Designing a minibinder against a bacterial carrier domain

An acidic protein surface poses a chemical problem: a partner must cover its exposed hydrophobic side chains without stranding nearby carboxylates away from water. The target here was such a protein, a bacterial carrier domain-containing protein, and the binder was a helical miniprotein of 93 residues. All structures and effects on binding described here were computed, and none was measured in a laboratory.

Target sequence: MQDRIQDIIIHSLKELNEELEKVELENPTIETRLYGVDGVLDSLALVTLITDLEEKISEEFGKNITLADERAMSQRRSPFRDVKSLVEYIEILLKEENDE

Starting binder: PPGETEEERAERKMRERLLHFMDARLKRQLRHIRRKDAERAGEGGLSLERKERMIRRAFEGGYALISSLHDLSDSLIRELEEIYEKYLNLARQ

Folding the sequences together gives this model.
Amino acid sequence: MQDRIQDIIIHSLKELNEELEKVELENPTIETRLYGVDGVLDSLALVTLITDLEEKISEEFGKNITLADERAMSQRRSPFRDVKSLVEYIEILLKEENDE
Amino acid sequence: PPGETEEERAERKMRERLLHFMDARLKRQLRHIRRKDAERAGEGGLSLERKERMIRRAFEGGYALISSLHDLSDSLIRELEEIYEKYLNLARQ
Repeated sequence: MQDRIQDIIIHSLKELNEELEKVELENPTIETRLYGVDGVLDSLALVTLITDLEEKISEEFGKNITLADERAMSQRRSPFRDVKSLVEYIEILLKEENDE
Repeated sequence: PPGETEEERAERKMRERLLHFMDARLKRQLRHIRRKDAERAGEGGLSLERKERMIRRAFEGGYALISSLHDLSDSLIRELEEIYEKYLNLARQ
């Protein structure tokens, strides 16, 4: 599961980089920093990434997920800090019962 | 357009992305609501209150994110609320 999530994130980052042209996003890894201190995305790029990931992850796993909600905002550590954090957060969302 | 400043272009791009973000999220939530409603047809479907709650939660979560990242103009807030009302009405049908 985590490998599939990571591949989707990496693909989306490479697509986003067609506009951003950041060296750090040419070959993203699990350690690539995304938003916040040392992050390579500004706020608009983050929203663009979230929009794309909500669509792609929901389609890939057959679930309706929301990456940006009250739970994401209440995390002690931001799930948007780096690719690793984002993979782990998405996996948590996908392992929950699909009620909503 | 001729005469558009760099700042004006950035503002227009930001507005377009934020509106698209909210519309895409609520559109997907509406499809989810309609699928669950059909799955539960033998039990009378989803209640109106539950459909409205599902749209509201998706909107509020998205609004919380974008308001934490950007200063939203009054006109942009109104457009976001129009998107919310659009999907709320569709869920009621």

Each trial made substitutions in the binder, working from the running best, which was initially the starting design.

Trial 1. Arg25Glu + Met54Gly replaced a first-helix arginine that paired with target Glu54 and touched its Thr66 and Ala68 backbone, and a second-helix methionine lying against target Glu100. Predicted binding was sharply reduced. Glu25 put negative charge beside target Glu54, binder Arg28 lost its salt bridge there, and Gly54 made no steady contact. Repulsion probably contributed, and glycine may have weakened the helix.

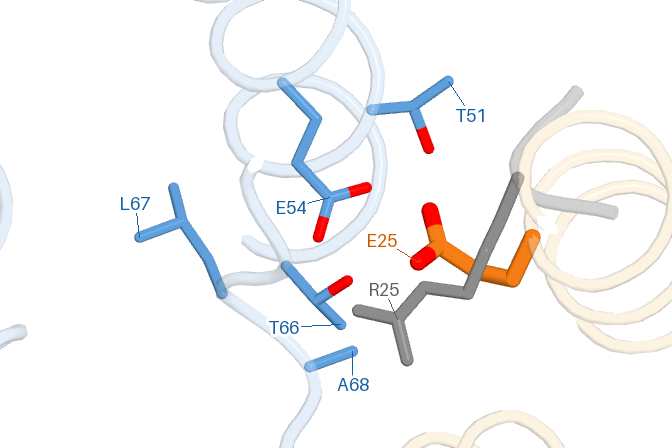
Arg25Glu near target Glu54, Thr66 and Ala68, with the old side chain gray, the new one orange and target residues blue. These views use one predicted model apiece and draw its polar contacts as dashes; the discussion ignores those that don't recur across predictions.

Trial 2. Arg57Lys + Leu65Phe changed two second-helix residues: one grazed target Glu100, and the other rested on target Ile50, Ala68 and Met73. Computed binding went up, and this became the running best. Lys57 made no lasting contact, while Phe65 kept the leucine's partners and reached target Phe80. The ring plausibly filled this hydrophobic patch better.

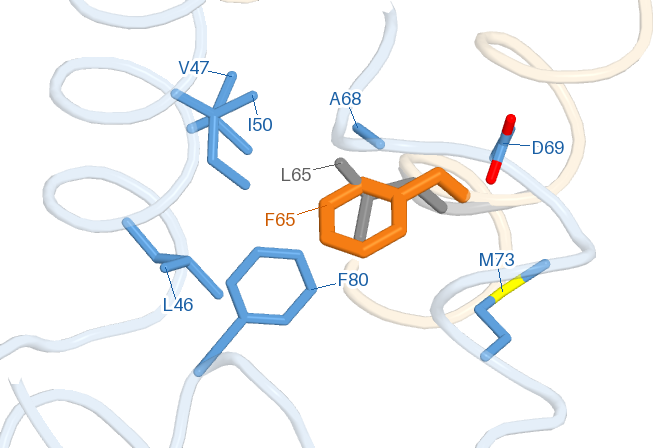
Leu65Phe among target Ile50, Ala68, Met73 and Phe80.

Trial 3. Leu18Phe + Arg25Tyr + Phe65Asp + Leu69Tyr altered Leu18's contact with target Val47, the arginine's salt bridge, the newly added ring, and Leu69's contact with target Tyr35 and Ser43. The predicted effect was strongly negative. No reliable binding arrangement emerged, so the contacts could not explain it, though burying aspartate among hydrophobic residues would be costly.

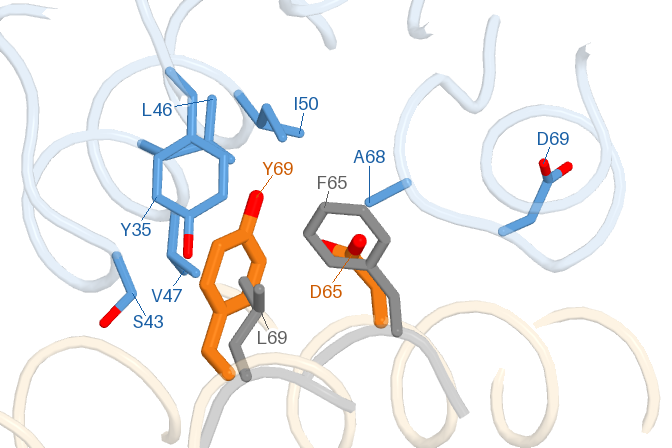
Phe65Asp + Leu69Tyr, overlaid on the earlier design's pose, near target Tyr35, Ser43 and Ile50.

Trial 4. In Glu16Arg + Ala58Ser + Gly62Ala + His70Phe, the first two positions had no steady contact, Gly62 brushed target Ala68, and the loop residue His70 hydrogen-bonded to target Ser43. Predicted binding improved, and all four were carried forward. Phe70 traded the hydrogen bond for packing across target Ser43, Leu44 and Val47, and binder Lys13 also reached Leu44. Hydrophobic coverage was a likely reason, although alanine might also have steadied the helix.

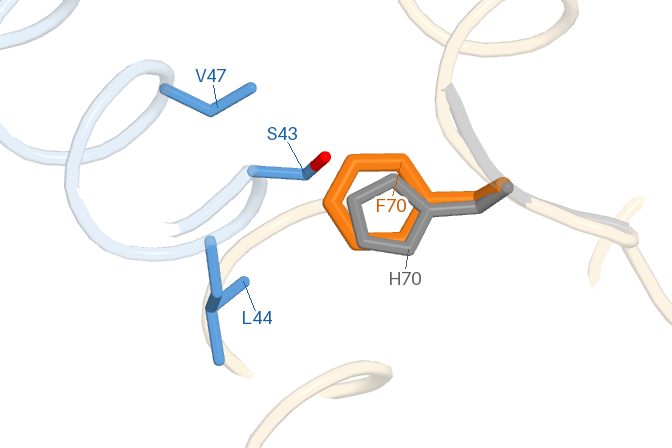
His70Phe beside target Ser43, Leu44 and Val47.

Trial 5. Met14Ile + Arg25Gln + Arg50Met + Arg53His changed a residue touching target Leu44 and the arginines paired with target Glu54, Asp99 and Glu100, respectively. The set was expected to hurt binding. Ile14 still met Leu44, but Gln25 only skimmed its neighbours, and Met50 and His53 had no steady partners. Weaker charge pairing was the probable cause.

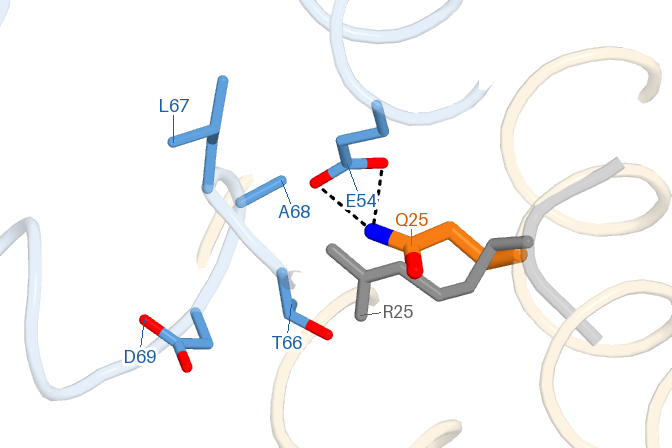
Arg25Gln near target Glu54, Thr66 and Ala68.

Trial 6. Arg17Trp + Phe21Gln replaced first-helix residues that contacted target Glu19, Leu44 and Thr48, and target Val47 and Ala68, respectively. Computed binding went down steeply. Trp17 retained Leu44 and Thr48, and Gln21 hydrogen-bonded to target Thr51, but Glu19 lost its salt bridges and binder Leu18 left Val47. The new polar contact apparently could not offset disrupted packing and charge pairing.

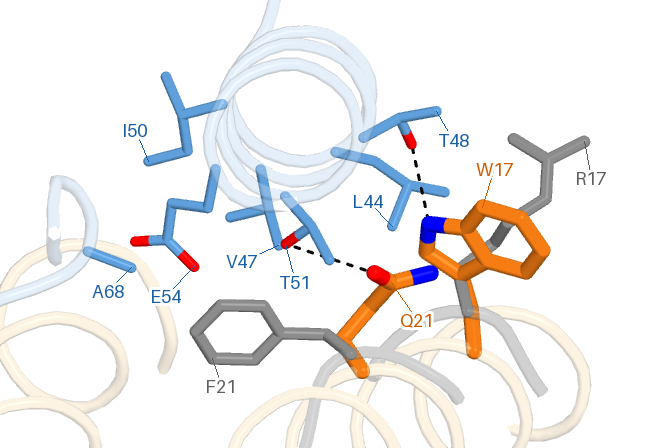
Phe21Gln + Arg17Trp near target Leu44, Val47, Thr48 and Thr51.

Trial 7. Phe21Pro + Leu69Trp changed the ring on target Val47 and Ala68 and the leucine on target Tyr35 and Ser43. Predicted binding fell a long way. Trp69 added target Leu46, but Pro21 touched only target Thr51, and binder Met14 and Leu18 lost their packing. Proline probably distorted the first helix.

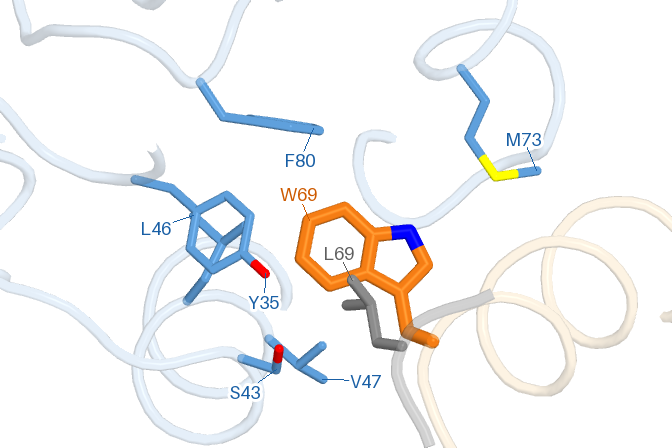
Leu69Trp near target Tyr35, Ser43 and Leu46.

Trial 8. Phe65Tyr + Ile66Leu modified the ring in the Met73 and Phe80 patch of the target, and a neighbour just reaching target Val47. Predicted binding was essentially unchanged, so the running best stood. Tyr65 exchanged target Ile50 for Asp69 but kept Phe80, while Leu66 settled against Val47. An aromatic ring seemed to serve with or without a hydroxyl.

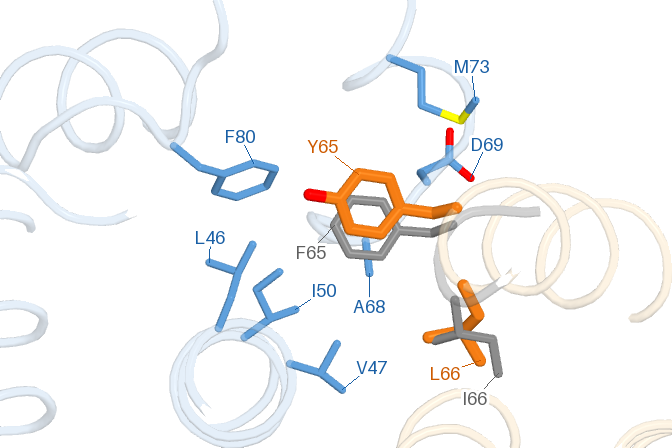
Phe65Tyr + Ile66Leu near target Val47, Asp69, Met73 and Phe80.

Trial 9. Arg50Tyr + Arg53Ala replaced the second-helix arginines paired with target Asp99 and Glu100. The predicted effect was neutral, and neither was kept. Both salt bridges disappeared, suggesting that pairing with the target's presumably mobile tail was worth little. That pointed to Arg25Gln, or possibly Met14Ile, as the trouble in trial 5.

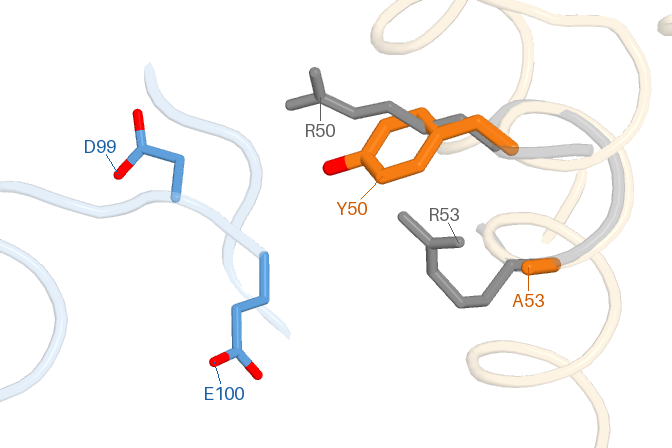
Arg50Tyr + Arg53Ala near target Asp99 and Glu100.

Trial 10. Arg17Gln + Gln29Asn changed the arginine contacting target Glu19, Leu44 and Thr48, and a glutamine hydrogen-bonded to target Asn64. Computed binding held about level, leaving the running best in place. Gln17 lay against Leu44 and Thr48, and Asn29 scarcely reached Asn64. Compensation was plausible: binder Lys13 still paired with Glu19, and binder Arg28 now bonded to Asn64.

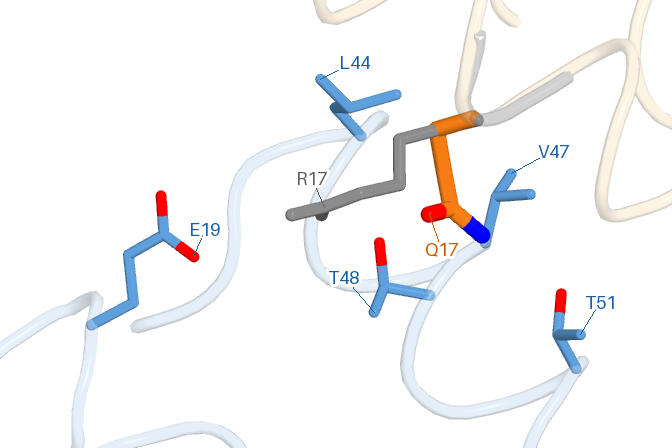
Arg17Gln near target Glu19, Leu44 and Thr48.

Trial 11. Lys57Arg + Ser58Ala + Tyr63Phe + Phe65Leu changed three residues without steady contacts, plus the ring on target Ile50, Ala68, Met73 and Phe80. The predicted effect was negative. Leu65 held only Ala68 and Met73, and the other three made little or no contact. This echoed trial 2 in suggesting that leucine underfilled the patch.

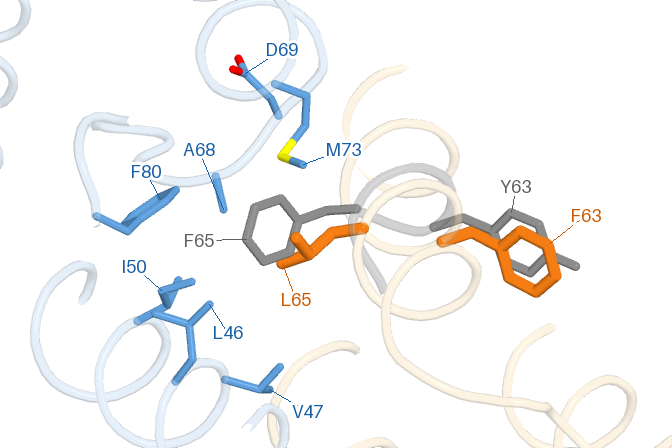
Phe65Leu + Tyr63Phe with target Ile50, Ala68, Met73 and Phe80.

Trial 12. Lys13Asn + Arg25Asn + Met54Asn + Gly61Leu replaced the partners of target Glu19, Glu54 and Glu100, respectively, and a glycine skirting target Ala68 to Glu70. Predicted binding was reduced. Leu61 met target Thr66 and Asp69, but the asparagines made only glancing contacts, and binder Phe65 lost target Phe80. Short neutral side chains probably could not replace the long originals.

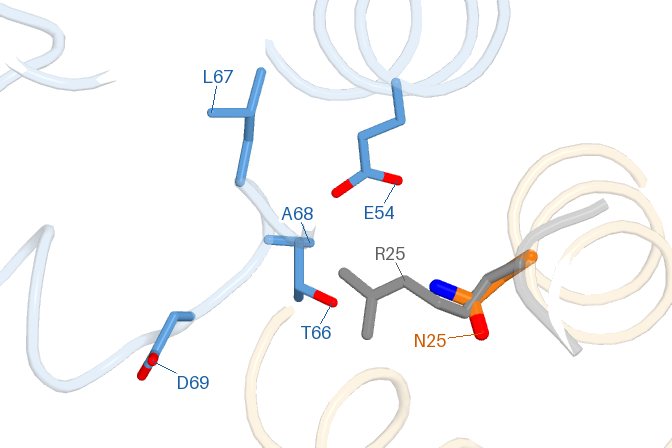
Arg25Asn near target Glu54, Thr66 and Ala68.

Trial 13. Gln29Leu + Arg53Tyr + Phe65Met + Leu69Phe altered contacts with target Asn64, Glu100, the Phe80 patch, and Tyr35 and Ser43, respectively. Computed binding went down. Leu29 and Tyr53 lost their predecessors' polar bonds, Phe69 added target Leu46, and Met65 fell short of Phe80. Since similar polar losses had been tolerated, losing the ring at 65 was the likelier cause.

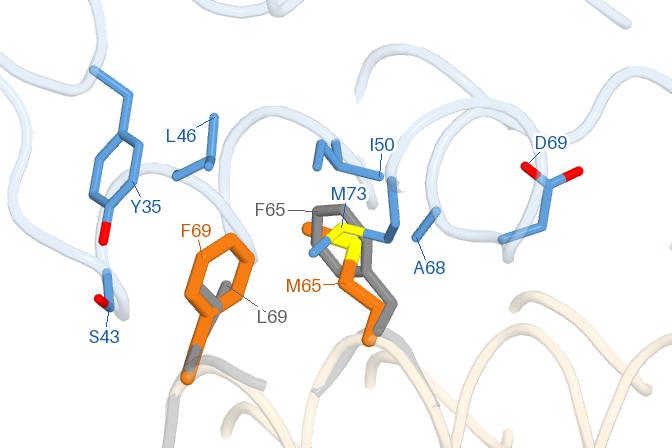
Phe65Met + Leu69Phe near target Tyr35, Leu46, Ile50 and Met73.

Trial 14. Arg25Asn + Phe70Ile replaced the arginine at target Glu54 and the loop's ring over target Ser43, Leu44 and Val47. Together they were expected to hurt binding. Asn25 hardly reached Glu54, and Ile70 no longer covered Val47. Either loss could have been responsible.

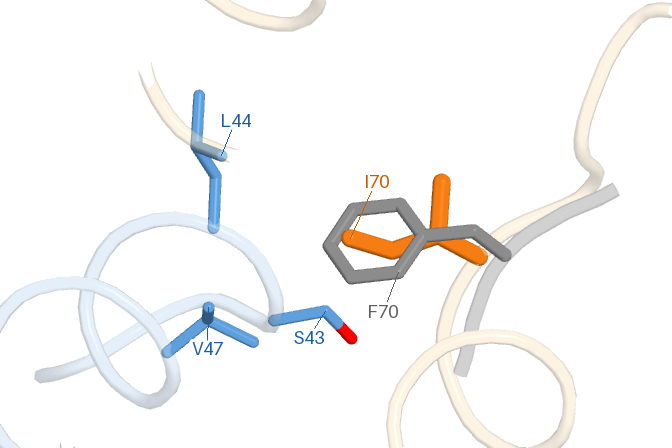
Phe70Ile beside target Ser43, Leu44 and Val47.

Trial 15. Arg25Thr + Phe65Asp removed the same arginine and the ring against target Met73 and Phe80. Predicted binding was greatly reduced. As with the earlier Asp65 variant, no trustworthy complex emerged, leaving no contacts to interpret. A carboxylate would presumably suit neither the hydrophobic patch nor its acidic surroundings.

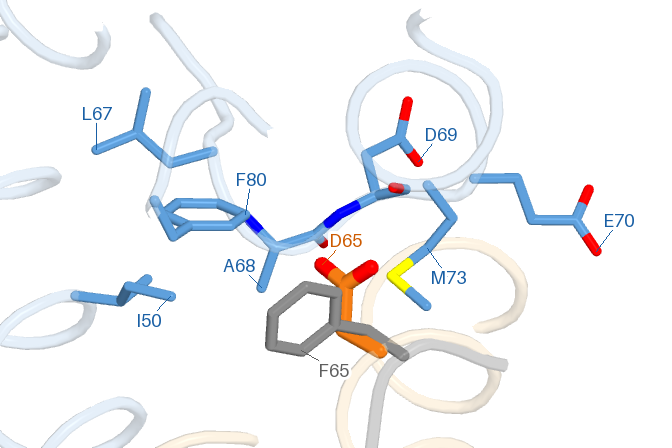
Phe65Asp, overlaid on the earlier design's pose, near target Ile50, Met73 and Phe80.

Trial 16. Phe21Trp + Gln29Asn + Phe65Met + Leu69Asn changed the residues on target Val47, Asn64, the Phe80 patch and Tyr35, respectively. The predicted effect was large and negative. Trp21 spread onto target Ile50 and Thr51 and bonded to its Glu54, Asn29 kept the hydrogen bond, and Asn69 formed one with Tyr35. Met65, however, missed target Met73 and Phe80. The new bonds apparently did not repay the second helix's lost hydrophobic packing.

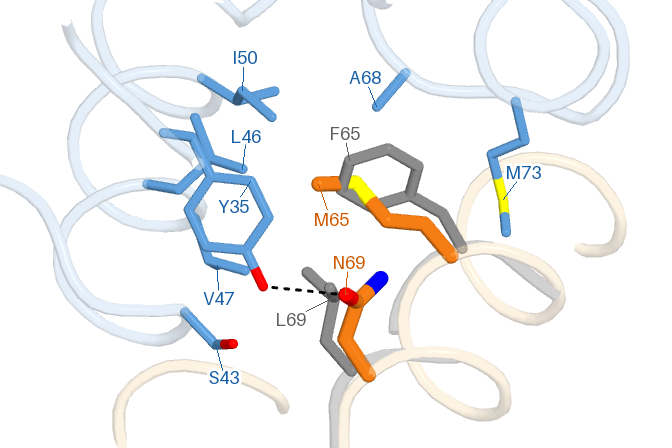
Phe65Met + Leu69Asn near target Tyr35, Leu46, Ile50 and Met73.

The best design overall came from trial 4 and carried Glu16Arg + Arg57Lys + Ala58Ser + Gly62Ala + Leu65Phe + His70Phe. Its interface was modelled with confidence, and its predicted binding was far better than the starting design's.

Final binder: PPGETEEERAERKMRRRLLHFMDARLKRQLRHIRRKDAERAGEGGLSLERKERMIRKSFEGAYAFISSLFDLSDSLIRELEEIYEKYLNLARQ

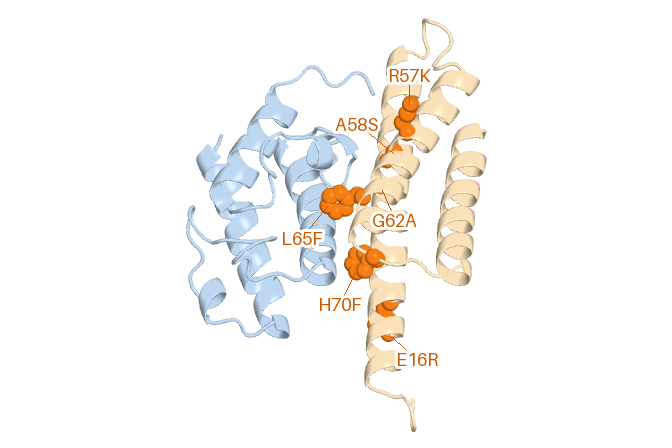
The final complex, with the target pale blue, the binder pale orange and side chains differing from the start as orange spheres.

Although no substitution was tested alone, the predictions favored a hydrophobic centre bordered by positive charge. They favored phenylalanine or tyrosine at binder position 65, reaching target Met73 and Phe80, and phenylalanine at 70, covering target Leu44 and Val47. Binder Met14, Leu18, Phe21 and Leu69 completed that surface. Arginine was preferred at 25, beside target Glu54, since every variant lacking it had weaker predicted binding. Binder Arg50 and Arg53 appeared dispensable, and glutamine at 17 with asparagine at 29 was tolerated. The predictions argued against acidic residues at 25 or 65, smaller or non-aromatic side chains at 65, proline in the first helix, and trading hydrophobic packing at 21 or 69 for hydrogen bonds.